The target was a metallophosphoesterase from Fibrobacteraceae.

Target sequence: MKRSLFIGDVHGCYKELVQIIEDFGFVKGSDTIYQTGDMINKGPHVLKCIELTQELGIQCVLGNHEARLLKTLDTPKIKWTEKERERLKRITNIDYVYSVISKWPLWIDTPEALLVHAGIEPYKDKLEDMNPDVLLSVRLWDNQPWFKQVEWPKKIVFGHWAKKGLVKLPGFIGLDSGCVYGKALTAWCPEEDRFYTVQAQKVYSEINEYAYSSLS

Starting minibinder sequence: MKKLSPEQNLELTKVVVEADEKEDDDGEKAKFINKKLKEKAEENPELYEPILEFFQYYIPSLF

The two are predicted to dock like this:
Amino acid sequence: MKRSLFIGDVHGCYKELVQIIEDFGFVKGSDTIYQTGDMINKGPHVLKCIELTQELGIQCVLGNHEARLLKTLDTPKIKWTEKERERLKRITNIDYVYSVISKWPLWIDTPEALLVHAGIEPYKDKLEDMNPDVLLSVRLWDNQPWFKQVEWPKKIVFGHWAKKGLVKLPGFIGLDSGCVYGKALTAWCPEEDRFYTVQAQKVYSEINEYAYSSLS
Amino acid sequence: MKKLSPEQNLELTKVVVEADEKEDDDGEKAKFINKKLKEKAEENPELYEPILEFFQYYIPSLF
């Protein structure tokens, strides 16, 4: 029986990524793995995660972290800001990483679900007409989560919104459960109607929760 | 709170993307967004004042 597994945001959490694939019992050549993007940045083993995508044929959508990296690398080096140069130093074997992630699409329309990194643009019915910034970065639309504003003919699986965490609603499955922040990596198998969860081994990156108090 | 138009939601999204490009820290992103929206509201208050009010009310939910 062919199965699919949809994995949430990884951010270099290689040990958790390997563990959730092992827990699933992945059968190469039979099963398919999809992933929400944001494989890179924040966590410790980005290159190993990228290499694993190629080894196992993991089908990833582009996350906002990958899109940002591609935009920088597609810009002439003389125009790079100091921040951009600092970010690039953190990526091992950047030419290889670029060669892999530059092929990742903004969405994957699978038989079981539409996969997108963040969400889709309300009031549009063709993905190719939607603004990529929305697909990569949306959280709120108007005064509601983007998914409260959308009707779509199949389930939408997404990540990106770590602070919202796991979302299990009719038609919407949010899989960014904040692994890199010390919480969990979450995946969904639609054929089994089953969620897989691997607890993060530690806090790899911290969220600055006090930043909002300084805006007034 | 008054609803944002589709155009206003897209404009906020674009400012969030710009902040993501400029900053890594969520607090610094929020400061950048707030400053940018204030600047835009001085230039076009009808479009951006509702966006700025929306952002300031929902900041915890955006990150």

All structures and outcomes were computed rather than measured, with each effect judged by comparing predicted interfaces.

## Mutant 1: N9T and Y58Q

The binder mutations N9T in helix 1 and Y58Q in helix 3 together scored below the parent, here the starting design. N9 had rested against target W141 and hydrogen-bonded to the backbone of target D142, whereas T9 kept only the packing. Y58 had touched target L140 and N143, and Q58 kept L140 but exchanged N143 for R139. Either mutation could have caused the decline, and neither was kept.

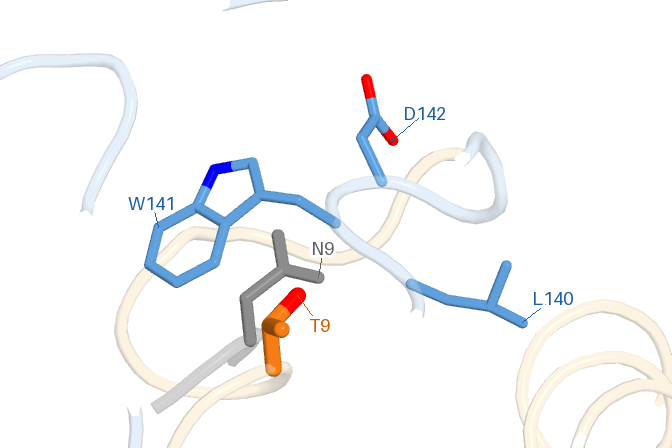
N9T beside target L140, W141 and D142, with the old side chain gray, the new one orange and the target residues blue. In every panel, a dashed line is a polar contact in that particular model; the description keeps to bonds found in a majority of the models.

## Mutant 2: D26F and L62V

Combining D26F in helix 2 with L62V in the C-terminal loop put the mutant far behind the parent in the prediction. D26 had lacked a stable partner, and F26 found one in target I207. However, L62 had packed against target L140 and made a backbone hydrogen bond to target R139, while the shorter valine only grazed them. Loosening this end of the binder may have outweighed the new hydrophobic contact.

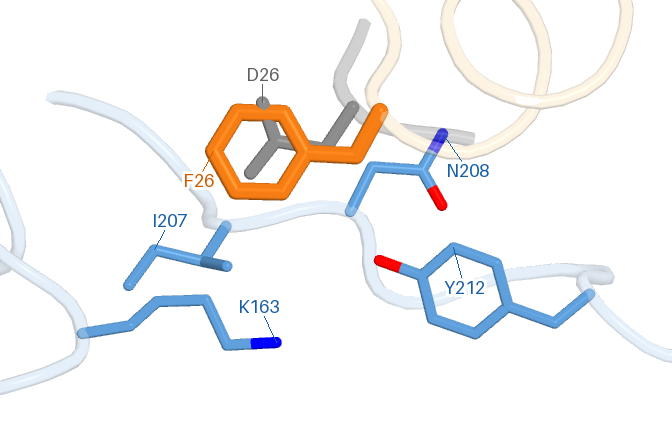
D26F with target K163, I207, N208 and Y212.

## Mutant 3: L4Y and K31W

With L4Y in the N-terminal loop and K31W in helix 2, the design scored below the parent. Y4 retained the backbone hydrogen bond to target D142 and added packing and a hydrogen bond with target N143. W31 settled against target S214 and L215, which the lysine had only brushed, and hydrogen-bonded to S214. Meanwhile, binder Y58 lost contact with target L140 and N143, so the larger side chains may have gained their contacts at the expense of more useful ones.

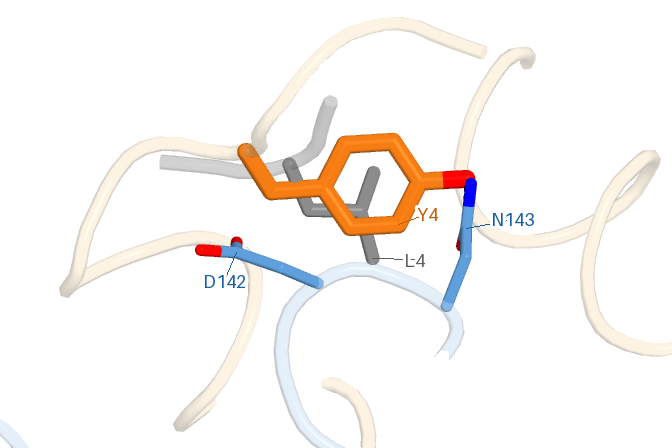
L4Y near target D142 and N143.

## Mutant 4: K3E

The charge reversal K3E, in the N-terminal loop, scored about level with the parent and was not kept. K3 had lain against target D142, and glutamate brought a like charge close to that residue. Elsewhere, binder D24 gained a salt bridge to target R90, and binder F63 met target Y210. These gains may have offset the repulsion, or a charge so near the chain end may have mattered little.

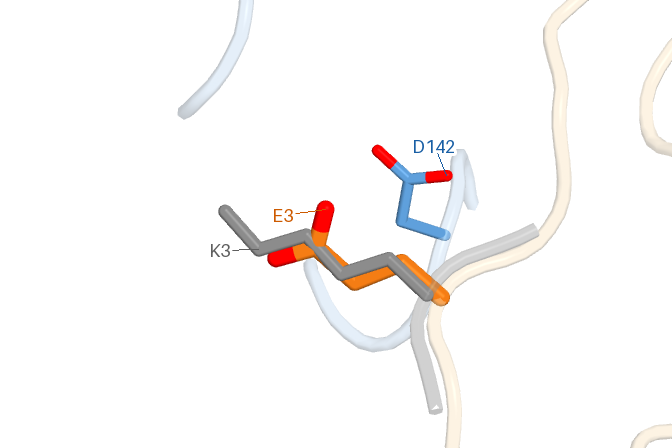
K3E next to target D142.

## Mutant 5: L4E and A30T

L4E in the N-terminal loop, paired with A30T in helix 2, came out far behind in the prediction. In the parent, L4 made a backbone hydrogen bond to target D142, and A30 lay at the edge of target L215. The mutant could not be placed reliably on the target, so its contacts offered no explanation. Repulsion between E4 and target D142 was one possibility, but its effect could not be separated from that of A30T.

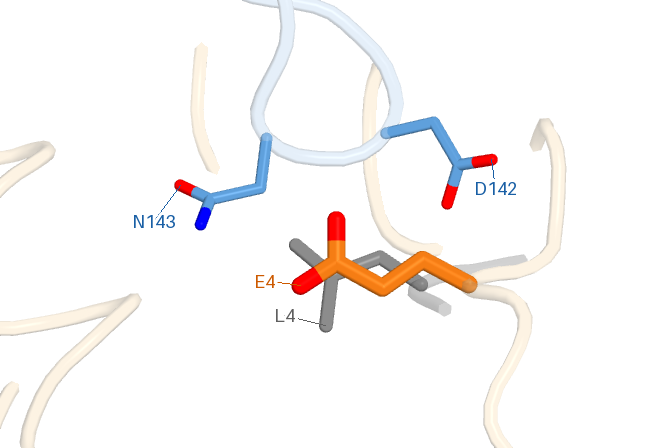
L4E with target D142 and N143.

## Mutant 6: N9L and I59Y

The mutant carrying N9L in helix 1 and I59Y in helix 3 roughly tied with the parent, which was retained. L9 packed against target W141 and D142 without the asparagine's hydrogen bond. I59 had touched target Y212 and L215, whereas Y59 touched only L215. Some packing was lost elsewhere, but binder L62 gained a backbone hydrogen bond to target W161. The bond at position 9 therefore appeared dispensable, at least in this combination.

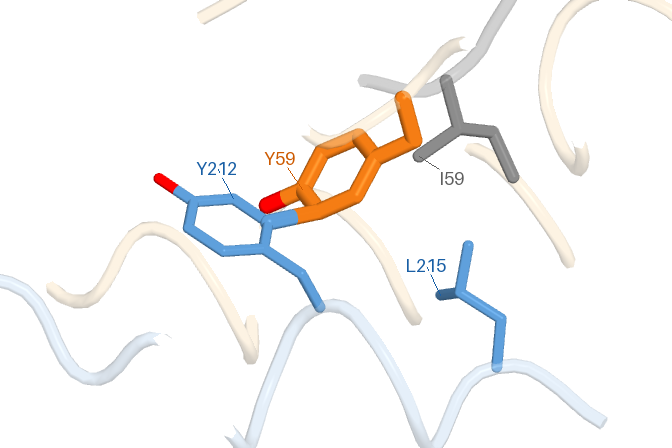
I59Y beside target Y212 and L215.

## Mutant 7: E23Y and D24E

Two neighbouring mutations in the loop after helix 1, E23Y and D24E, scored far below the parent. Position 23 made only glancing contact before and after. D24 had formed salt bridges with target R68 and R87, but E24 held only R68. The binder also shifted, and its L10 and T13 lost target W141 and V134, respectively. Glutamate preserved the charge, so its extra length may have been the difficulty, although the bulky tyrosine could also have been responsible.

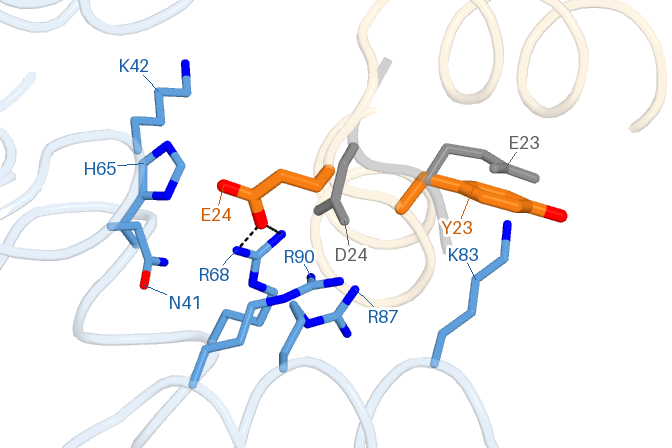
D24E and E23Y among target residues including R68, K83, R87 and R90.

## Mutant 8: Q56R and P60E

Q56R and P60E, both in helix 3, came out ahead of the parent in the prediction. Q56 had made no lasting contact, and R56 only skimmed target L215. P60 had scarcely reached target K163, whereas E60 packed against target Y212. Binder D26 also gained a salt bridge to K163. Replacing a rigid proline may have let the helix end fit more comfortably, but neither mutation was tested alone. Both passed into the new parent.

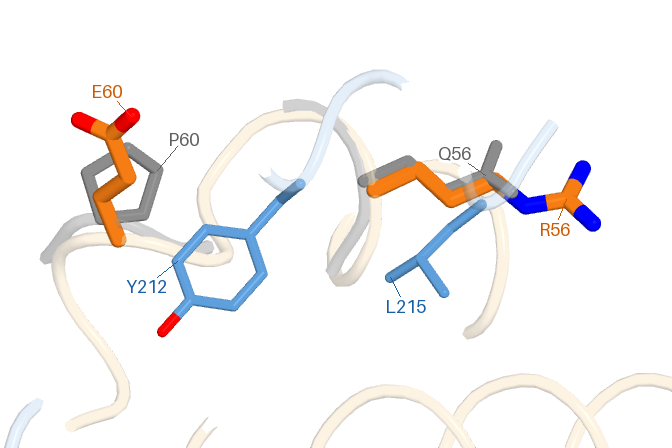
P60E and Q56R with target Y212 and L215.

## Mutant 9: N9F

On its own, N9F in helix 1 scored below the new parent. The ring still touched target W141 but could not hydrogen-bond to target D142. Binder K3 and L4 also lost their hold on D142, and binder L10 left target N131, although helix 3 picked up contacts. Since leucine had been tolerated here alongside I59Y, the likelier cost was a large ring disturbing its neighbours, rather than the missing asparagine bond alone.

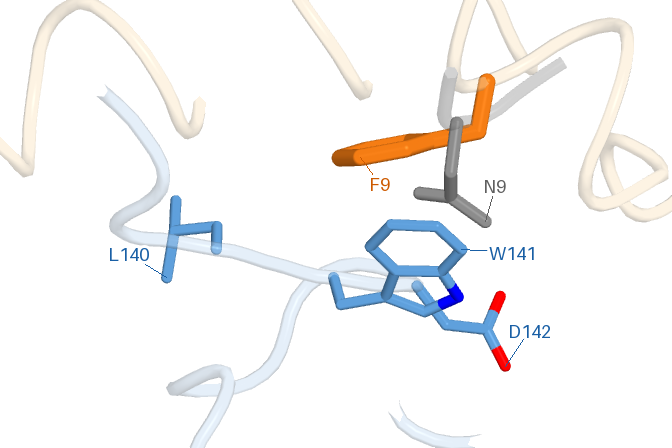
N9F near target L140, W141 and D142.

## Mutant 10: S61I

S61I, at the end of helix 3, fell behind the parent in the prediction. Serine and isoleucine both lay against target L140, so the added hydrophobic bulk found no new partner. Binder E60 lost its packing with target Y212, binder D26 its salt bridge to target K163, and binder D20 a backbone hydrogen bond to target R87. Accommodating isoleucine may have strained the fit elsewhere.

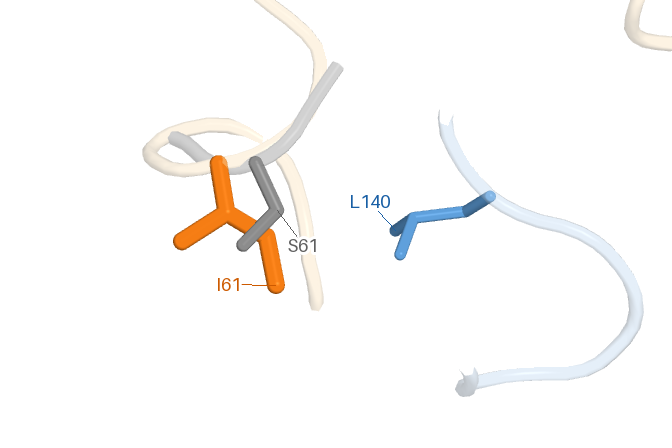
S61I beside target L140.

## Mutant 11: N9R and F54K

Introducing N9R in helix 1 and F54K in helix 3 gave a design that scored far below the parent. N9 had engaged target W141 and D142, while F54 had covered target L140, D142 and N143. No dependable arrangement of the mutant complex emerged, so the new contacts were unknown. Two long, charged side chains plausibly suited the hydrophobic part of this target loop poorly, despite the nearby aspartate.

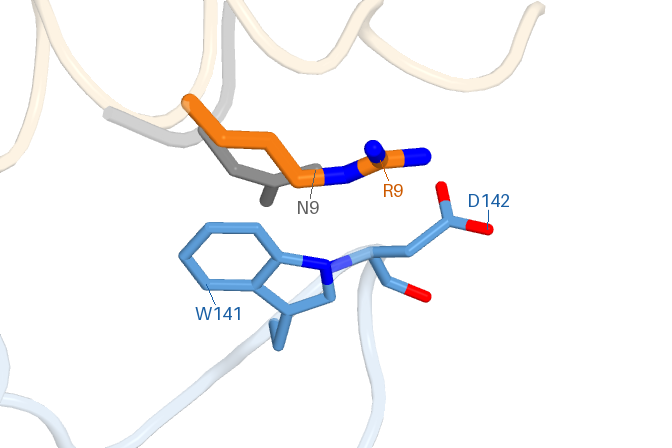
N9R with target W141 and D142.

## Mutant 12: T13I

The single mutation T13I in helix 1 scored above the parent. T13 had touched target D133 and V134, whereas I13 touched D133, V138 and W141. Isoleucine preserved threonine's branched shape while replacing its hydroxyl with a longer nonpolar arm, which probably suited the target's valine and tryptophan. The gain came even though binder D24 lost its salt bridge to target R68, and T13I was carried forward.

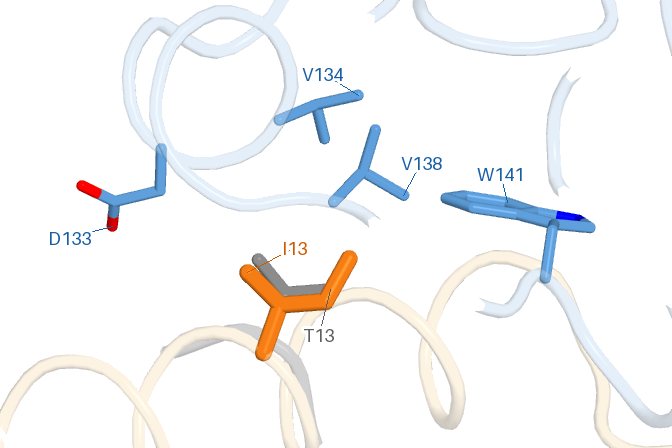
T13I among target D133, V134, V138 and W141.

## Mutant 13: K22N

K22N, at the end of helix 1, came out about even with the parent and was set aside. The lysine had made only marginal contact with target K83 and R87, and the asparagine remained at the fringe of K83. Removing a positive charge near these basic residues brought no clear benefit, presumably because the position was so peripheral.

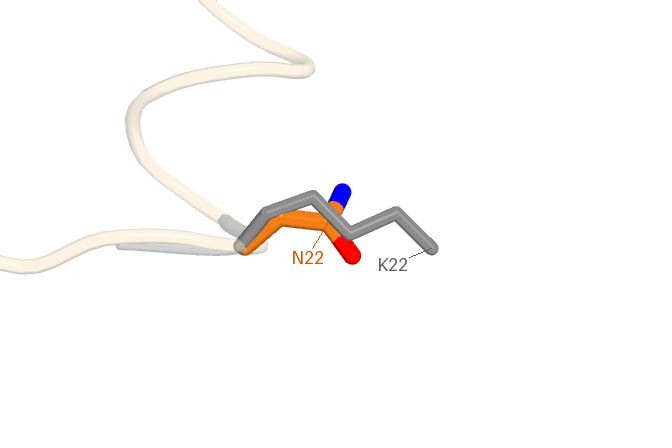
K22N, with no target residue close enough to be drawn.

## Mutant 14: L10W and A30I

Together, L10W in helix 1 and A30I in helix 2 finished far behind the parent in the prediction. W10 had the same target partners as leucine, N131 and W141, while I30 made fuller contact with target L215 than alanine had. Some polar contacts appeared elsewhere, but binder P6 lost target Y123, binder I13 lost target V138, and binder D20 lost its backbone bond to target R87. The large indole may have displaced helix 1, though A30I could have contributed.

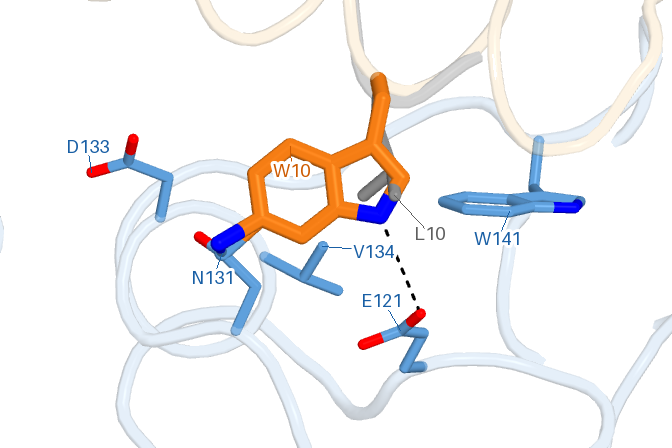
L10W with target E121, N131, D133, V134 and W141.

## Mutant 15: S61T and F63P

S61T in helix 3 and F63P at the C-terminus jointly scored above the parent. S61 had simply rested on target L140. T61 kept that contact, reached target W161 and formed backbone and side-chain hydrogen bonds to target R139. Unlike isoleucine, it offered a branch while retaining a hydroxyl, which may explain their different outcomes.

F63 had hardly touched target R139 and K163, whereas P63 made a backbone hydrogen bond to R139 and nestled against target Y181 and I207. Elsewhere, binder D24 regained target R68, and binder P50 and F54 formed backbone bonds to target N143, while polar contacts with target K83, K163 and N208 disappeared. The credit could not be divided between the two mutations, and both were kept.

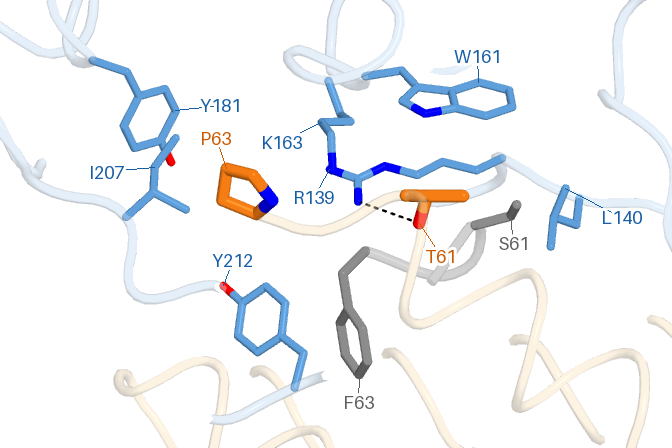
S61T and F63P among target residues including R139, L140, W161, Y181 and I207.

## The final design

Mutant 15 was the best design overall. It carried T13I, Q56R, P60E, S61T and F63P and scored far above the starting design, with a confidently predicted interface.

Final sequence: MKKLSPEQNLELIKVVVEADEKEDDDGEKAKFINKKLKEKAEENPELYEPILEFFRYYIETLP

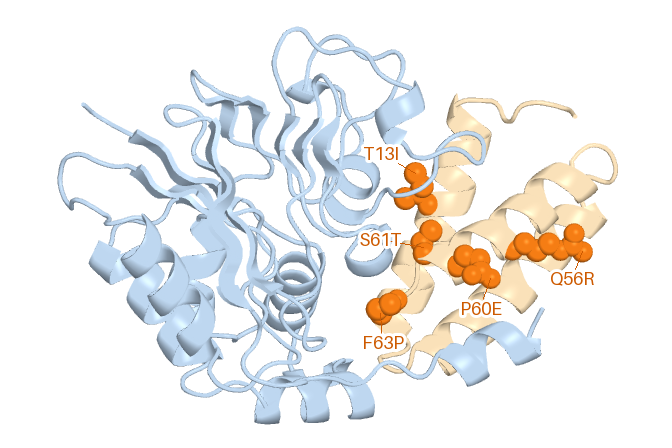
The whole final complex, with the target pale blue, the binder pale orange and the side chains that differ from the start as orange spheres.

## What the predictions favored

Much of the modelled interface centred on the target loop from V138 to N143, approached from two sides. On helix 1, the predictions favored moderately sized side chains around target W141: asparagine at binder position 9, leucine at 10 and isoleucine at 13, the last being the only gain traced to a single mutation. On helix 3, the binder's aromatic F54 and Y58 covered target L140.

At the binder's C-terminal end, the favored combination was a small, hydroxyl-bearing threonine at 61, bonded to target R139, and a compact proline at 63 against target Y181 and I207. Arginine at 56 and glutamate at 60 were likewise favored as a pair. The target's basic patch was met by acidic residues, with binder E21 bridging to target K71 and the short binder D24 to target R68 and R87.

The predictions argued against phenylalanine at binder position 9 and isoleucine at 61. Paired mutations also cautioned, less specifically, against enlarging L10, shortening L62, altering E23 and D24, and placing a negative charge at 4 or positive charges at 9 and 54. Added bulk often made new contacts while costing existing ones, and the predictions generally preferred side chains that extended the fit around target R139, L140 and W141 without unseating their neighbours.